# Fitting an antibody to a loop and helix of a DUF2783 protein

How can one binding surface accommodate both charge and grease? This site on a DUF2783 domain-containing protein from Alphaproteobacteria runs from a loop into a helix, placing aspartates beside aromatic and aliphatic side chains. Burying hydrophobic groups generally pays, but taking water from a carboxylate is costly unless a polar partner replaces it.

Target: MTLRLDPNLADPDGFYAAIVRANDGLSEDQSQNFALRLVFLLANQISDAAVLEACVAEAAKPYTGASPQ

Starting antibody Fv: VH: QVQLQQSGPRLVRPSQTLSLTCAISGDSIGSKFSTLSWIRQSPSRGLEWLGRTFVKFFQYDDYAVSVKSRITVNPDTSRNQFTLQLNSVTPEDTALYYCARVEYPKTKKERKFHYWGQGTLVTVSS VL: QSALTQPASVSGSPGQSITISCTGTSSDIGLFDYVSWYQQHPDKAPKVLLYEVSKRPSGVSSRFSGSKSGNTASLTISGLQAEDQADYHCSSNAIGGQIVFGGGTKLTVL

Modelled complex:
Amino acid sequence: MTLRLDPNLADPDGFYAAIVRANDGLSEDQSQNFALRLVFLLANQISDAAVLEACVAEAAKPYTGASPQ
Amino acid sequence: QVQLQQSGPRLVRPSQTLSLTCAISGDSIGSKFSTLSWIRQSPSRGLEWLGRTFVKFFQYDDYAVSVKSRITVNPDTSRNQFTLQLNSVTPEDTALYYCARVEYPKTKKERKFHYWGQGTLVTVSS
Amino acid sequence: QSALTQPASVSGSPGQSITISCTGTSSDIGLFDYVSWYQQHPDKAPKVLLYEVSKRPSGVSSRFSGSKSGNTASLTISGLQAEDQADYHCSSNAIGGQIVFGGGTKLTVL
């Protein structure tokens, strides 16, 4: 329904640490591919199209408007 | 030789916004997977965690329940610093404020690095 | 009202071992292994002695060790020295990522 924006992870430290370890030895391109793969794995757990579209829109907000240069 | 250097006002009036800055030297703020935190200390409450943000790739802000309606922690990559903003202060916000950075290692065999600022005593009074 | 309970004070003589306890609930200390210990000398910032229950940062003496059983974590200082006289704080990352501190323990070296 409503997009949850406030913290909701039970173990943010553990998840962050796992992402950090997974990036060991990755190039920039590999890290980007890892991130997109992770996004789709997580999105598959959500599945609701309206929620996923709201997440994409929210993620894009800092980049909406002018490029800083 | 990473160091955290704090700055900001030592006296703030009730109802105003307390703003503190933590400048990082010896490394860039976004170069490592890390958290950036604010902690305060008073005789009545001891050490009290206020909030943190997880940096590099994304920003995830986690604030203490007691202050989450009034607090913001902002990293500023261009100035290599991060700030605490605490709105609507009262005399109960009088405390010694610390900033901290915790670096997360990429392997389990490596150790976390912990850095603390020197502390800033902030008094909230008329 | 600290979320974690520590004794207000402990004392020991040089060369002895002492233990400081830190007790909470399953949601703040028991479920995860995110206990940290800090040493604080007068007028100084806290210094991390241990994190994740028992891990020592670089430069911290092996005289400092930590453990956790159920909802109680322990800091042990072996071979007590005069410079160990300080305040000791515990913290834990609770469910949801909230970080909670104990009330602190004043260690006196006799």

Nothing here is measured: structures and outcomes alike are computed. In each round, a script makes substitutions in the template, the best design so far. Numbering is sequential along each chain.

## Around the start of the helix

Q: Is heavy Y104→W with light G97→M favourable or unfavourable for binding?

A: Strongly unfavourable, the prediction says, so the template stays. In CDR-H3, heavy Y104 hydrogen-bonds to target D13 and lies against Y16, A17 and V20. In CDR-L3, light G97 only grazes target A10 and P12. The variant cannot be placed reliably, and neither substitution can be blamed individually.

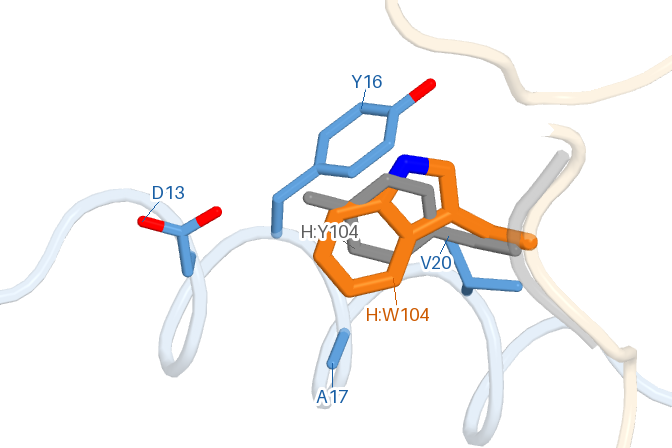
Heavy Y104→W laid onto the earlier pose, with the old side chain gray, the new one orange, and target D13, Y16, A17 and V20 blue. Throughout, dashed lines are the polar contacts of just the one model drawn; the text goes by what most predictions agree on, which may be fewer bonds.

Q: Would heavy F54→L be preferred over the template?

A: No, the template is predicted to bind far better. This CDR-H2 ring rests against target P12, D13 and Y16. Leucine yields no trustworthy pose, which suggests that hydrophobicity alone cannot replace a broad, flat ring.

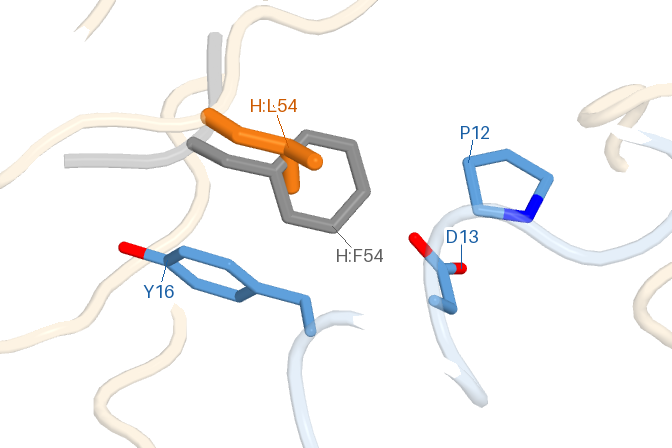
Heavy F54→L beside target P12, D13 and Y16.

Q: Is heavy Y104→W with light G96→Y a favourable change?

A: Yes, predicted binding improves, and both enter the template. Heavy W104 gives up the hydrogen bond to target D13 but covers D13, Y16, A17 and V20. Light Y96 keeps glycine's backbone bond to target A10 and adds packing along N8, L9 and A10. Elsewhere, light I95 meets target A10, while heavy Y60 loses its bonds to the target backbone.

Either larger ring could explain the gain. Since heavy W104 is tolerated here, the first round's loss probably involves light M97.

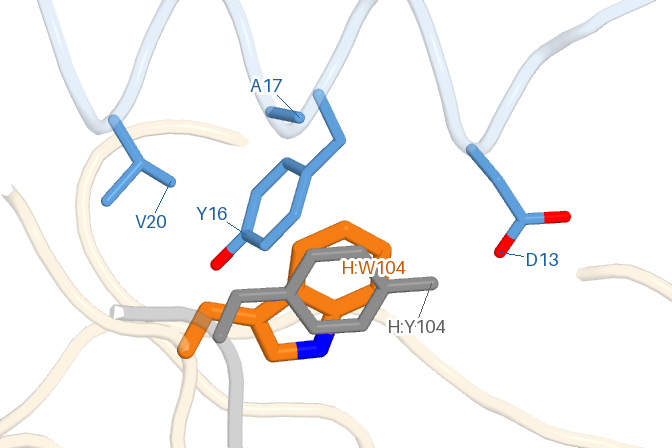
Heavy Y104→W beside target D13, Y16, A17 and V20.

## The loop's edge and the helix face

Q: With heavy D61→W, would the antibody hold the target more firmly?

A: Yes, more firmly in the model, and the substitution is kept. The CDR-H2 aspartate has no lasting contact, whereas tryptophan reaches target P7. Aromatic faces suit proline rings, a plausible source of the gain. Neighbours also find contacts: heavy K56 with target Y16, heavy F57 with target L38, and heavy F58 with target L9.

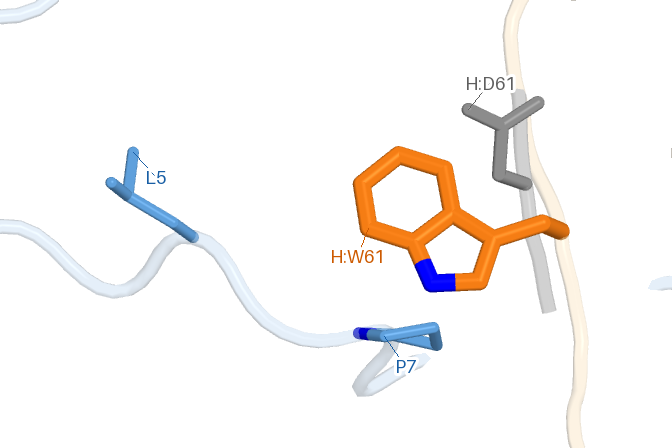
Heavy D61→W near target L5 and P7.

Q: Is heavy F33→K with light N93→L predicted to strengthen or weaken binding?

A: To weaken it greatly, so neither is kept. In CDR-H1, heavy F33 covers target Y16, V20 and N23, while light N93 in CDR-L3 hydrogen-bonds to target D13. The variant has no dependable pose. Charge on a largely hydrophobic patch could hurt, as could depriving the aspartate of a polar partner.

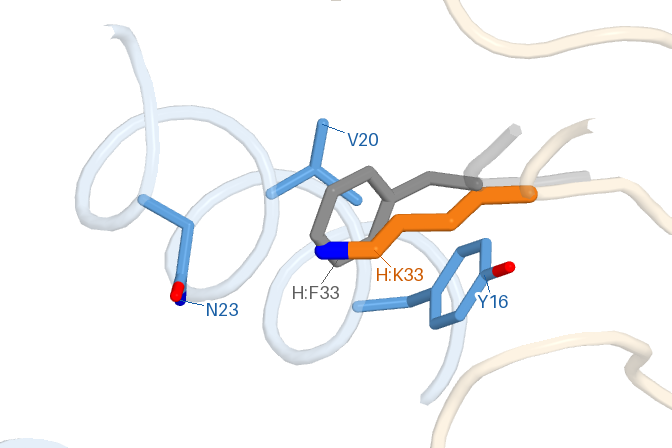
Heavy F33→K beside target Y16, V20 and N23.

Q: Is heavy F33→P with heavy T107→S favourable or unfavourable?

A: Favourable, as computed, and both carry forward. Proline retains the contacts with target Y16 and V20 but releases N23. Heavy F57 shifts onto target V20 and N23, leaving F34, A35 and L38. At heavy 107 in CDR-H3, either residue merely brushes target D24. The repacking makes proline the likelier contributor, but its effect is not isolated.

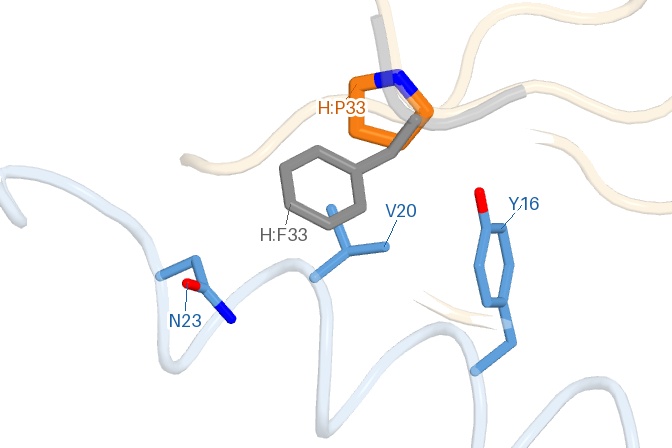
Heavy F33→P beside target Y16, V20 and N23.

## Packing around target L9 and A10

Q: Would heavy F58→M with light Y96→Q be preferred over the template?

A: No, neither design is predicted to bind better, and the template stays. Heavy F58 in CDR-H2 touches target L9, F15, Y16 and I19, of which methionine keeps F15 and Y16. Light Q96 loses the ring's packing but preserves the backbone bond to target A10. The lost packing appears dispensable.

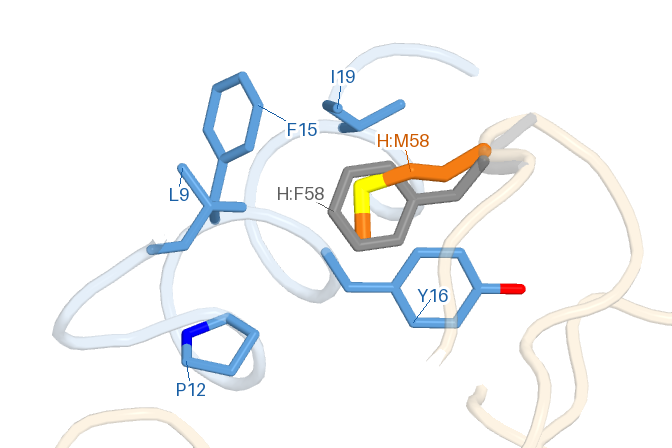
Heavy F58→M among target L9, P12, F15, Y16 and I19.

Q: Is the reversion light Y96→G a favourable change?

A: It is predicted to be neutral, so tyrosine remains. Packing against target N8, L9 and A10 disappears, while the backbone bond to A10, which needs no side chain, survives. This hints that heavy W104 drives the third round's gain, although the template has changed since then.

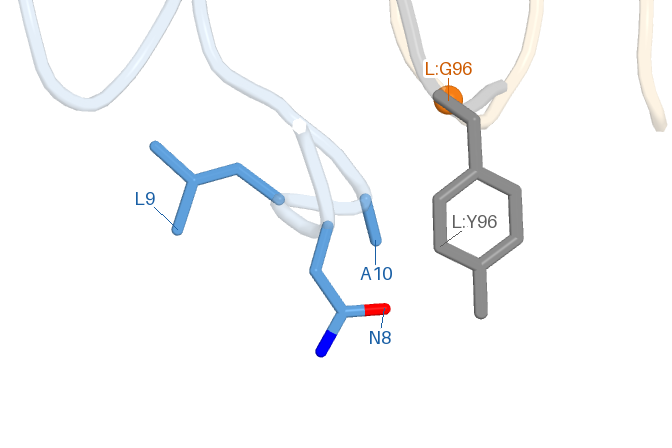
Light Y96→G beside target N8, L9 and A10.

## The charge at target D13

Q: With heavy R52→Y, would the antibody hold on more firmly?

A: No, its modelled hold is far weaker, and arginine stays. Heavy R52 in CDR-H2 forms a salt bridge with target D13, whereas tyrosine finds no stable contact. Losses spread along the target loop: heavy F58 leaves L9, heavy W61 leaves P7, and heavy Y60 loses its bond to the N8 backbone.

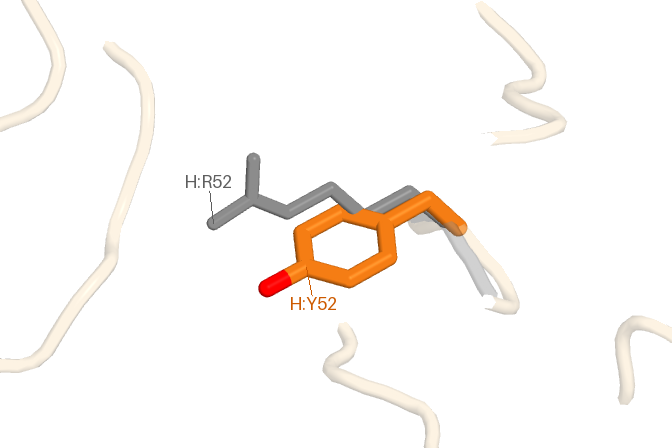
Heavy R52→Y, with the old binder laid onto the new pose and no target residue close enough to draw.

Q: Is heavy R52→L predicted to strengthen or weaken binding?

A: To weaken it sharply, leaving the template unchanged. Leucine cannot form the salt bridge to target D13, and no convincing pose emerges. With both aromatic and aliphatic replacements faring badly, arginine's charge and reach probably matter.

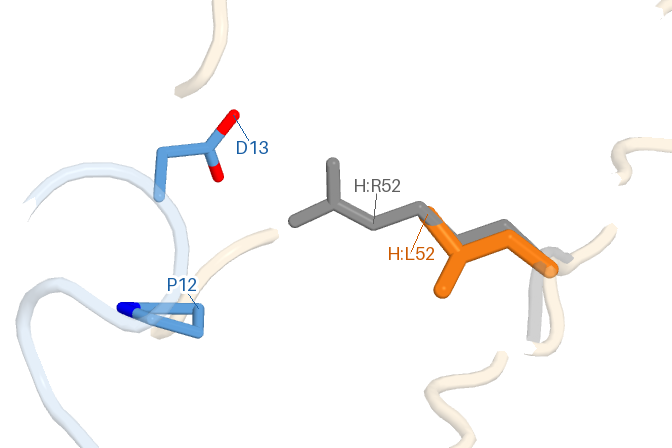
Heavy R52→L laid onto the earlier pose, near target P12 and D13.

## Along the loop and across to target Y16

Q: Is heavy P33→E with heavy Y60→M favourable or unfavourable?

A: Very unfavourable in the prediction, and both are dropped. Glutamate keeps proline's packing against target Y16 and V20 and adds a hydrogen bond to Y16. Heavy Y60 in CDR-H2 lies against target P7, L9 and P12, and in this template again bonds to the N8 and L9 backbone. Methionine keeps only the L9 packing. Heavy K56, F57 and F58 also lose contacts. Removing tyrosine is a plausible cause, but glutamate's charge may contribute.

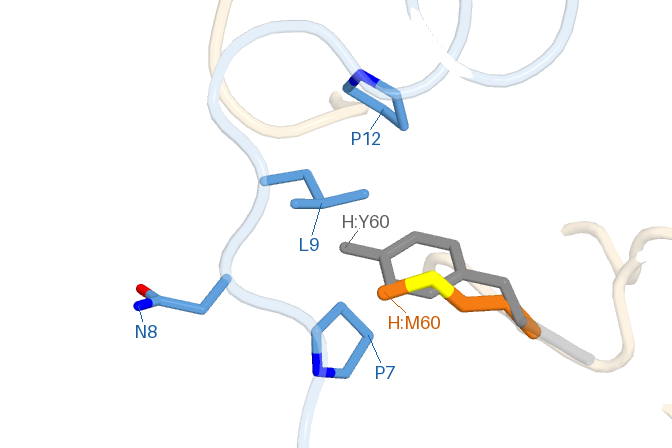
Heavy Y60→M beside target P7, N8, L9 and P12.

Q: Would light Y96→W be preferred over the template?

A: No, their predicted binding is similar, so tyrosine stays. Tryptophan reproduces the packing along target N8, L9 and A10 and the backbone bond to A10. A close approach of like charges, heavy K108 and target R21, disappears without evident benefit.

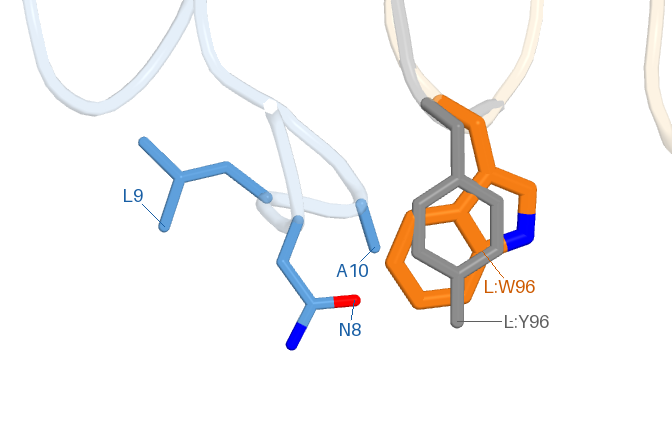
Light Y96→W beside target N8, L9 and A10.

Q: Is heavy F58→I with light Y96→W a favourable change?

A: The computed effect is neutral, and neither is adopted. Isoleucine keeps target Y16 but gives up L9, F15 and I19, while light W96 matches tyrosine's contacts. Since that tryptophan is neutral alone, heavy 58 seems to tolerate a smaller hydrophobic residue.

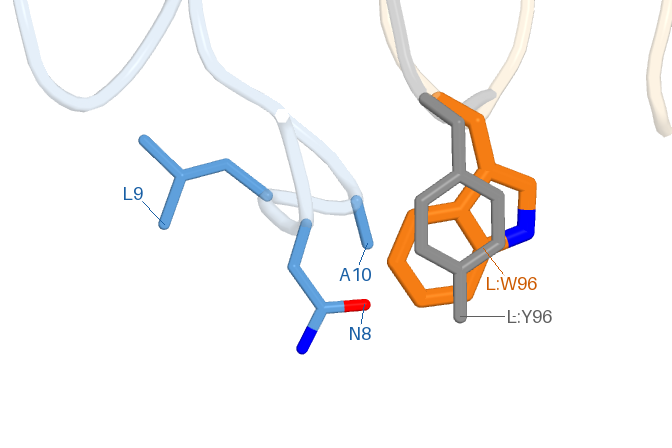
Light Y96→W in the paired variant, beside target N8, L9 and A10.

Q: With heavy K56→T, would the antibody grip more firmly?

A: No, it is expected to grip about as before, and lysine stays. Both residues bond to target Y16 through the CDR-H2 backbone, which probably explains the indifference.

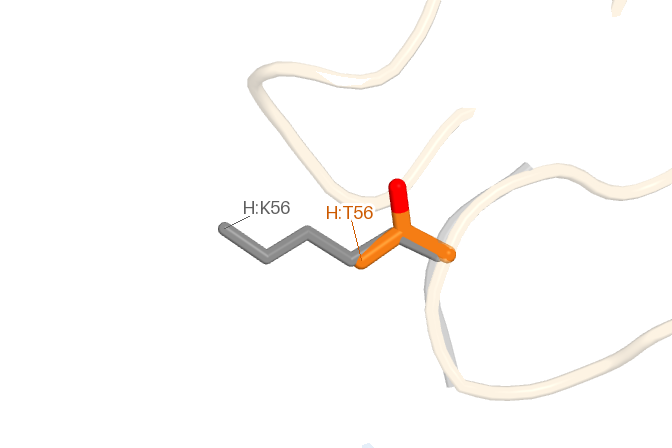
Heavy K56→T, with no target residue close enough to draw.

Q: Is heavy Y60→N predicted to strengthen or weaken binding?

A: To weaken it severely, so tyrosine is retained. Asparagine loses the packing against target P7, L9 and P12 and the bonds to the N8 and L9 backbone. Heavy F58, W61 and K106 also release target L9, P7 and V20, respectively. Asparagine can form hydrogen bonds, but presumably lacks the necessary reach and surface.

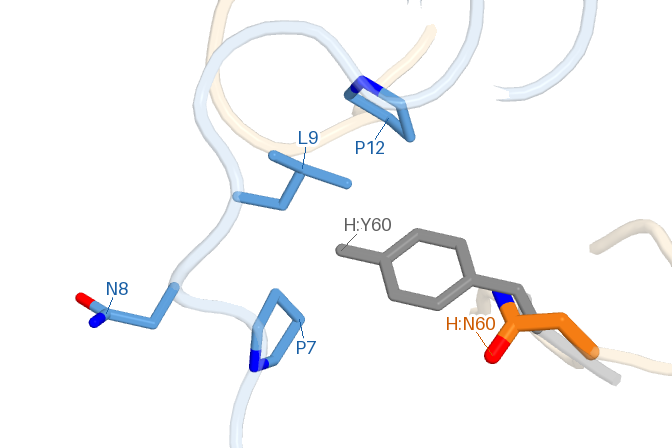
Heavy Y60→N near target P7, N8, L9 and P12.

## The whole interface

The best design comes from round six and is predicted to bind far better than the start. It carries heavy F33→P, D61→W, Y104→W and T107→S, plus light G96→Y.

Final design: VH: QVQLQQSGPRLVRPSQTLSLTCAISGDSIGSKPSTLSWIRQSPSRGLEWLGRTFVKFFQYWDYAVSVKSRITVNPDTSRNQFTLQLNSVTPEDTALYYCARVEWPKSKKERKFHYWGQGTLVTVSS VL: QSALTQPASVSGSPGQSITISCTGTSSDIGLFDYVSWYQQHPDKAPKVLLYEVSKRPSGVSSRFSGSKSGNTASLTISGLQAEDQADYHCSSNAIYGQIVFGGGTKLTVL

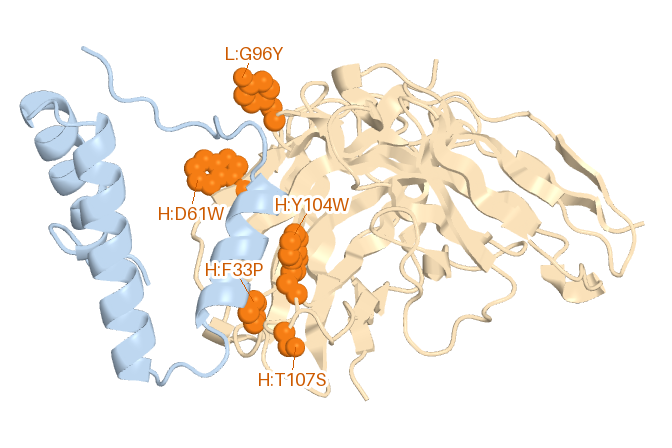
The final complex, with the target pale blue, the binder pale orange and side chains that differ from the start as orange spheres.

The predictions favour arginine at heavy 52 opposite target D13, phenylalanine at heavy 54 against target Y16, and tyrosine at heavy 60 to pack against the target loop and bond to its backbone. Tryptophan at heavy 61 adds cover at target P7. Paired substitutions give less direct support to heavy W104 and P33 on the helix, and to keeping light 93 polar and light 97 small.

There is more freedom at heavy 56 and light 96, which bond through their backbones, and at heavy 58, which accepts other hydrophobic residues. The predictions argue against removing the salt bridge or the rings at heavy 54 and 60 and, more tentatively, against placing either charge at heavy 33.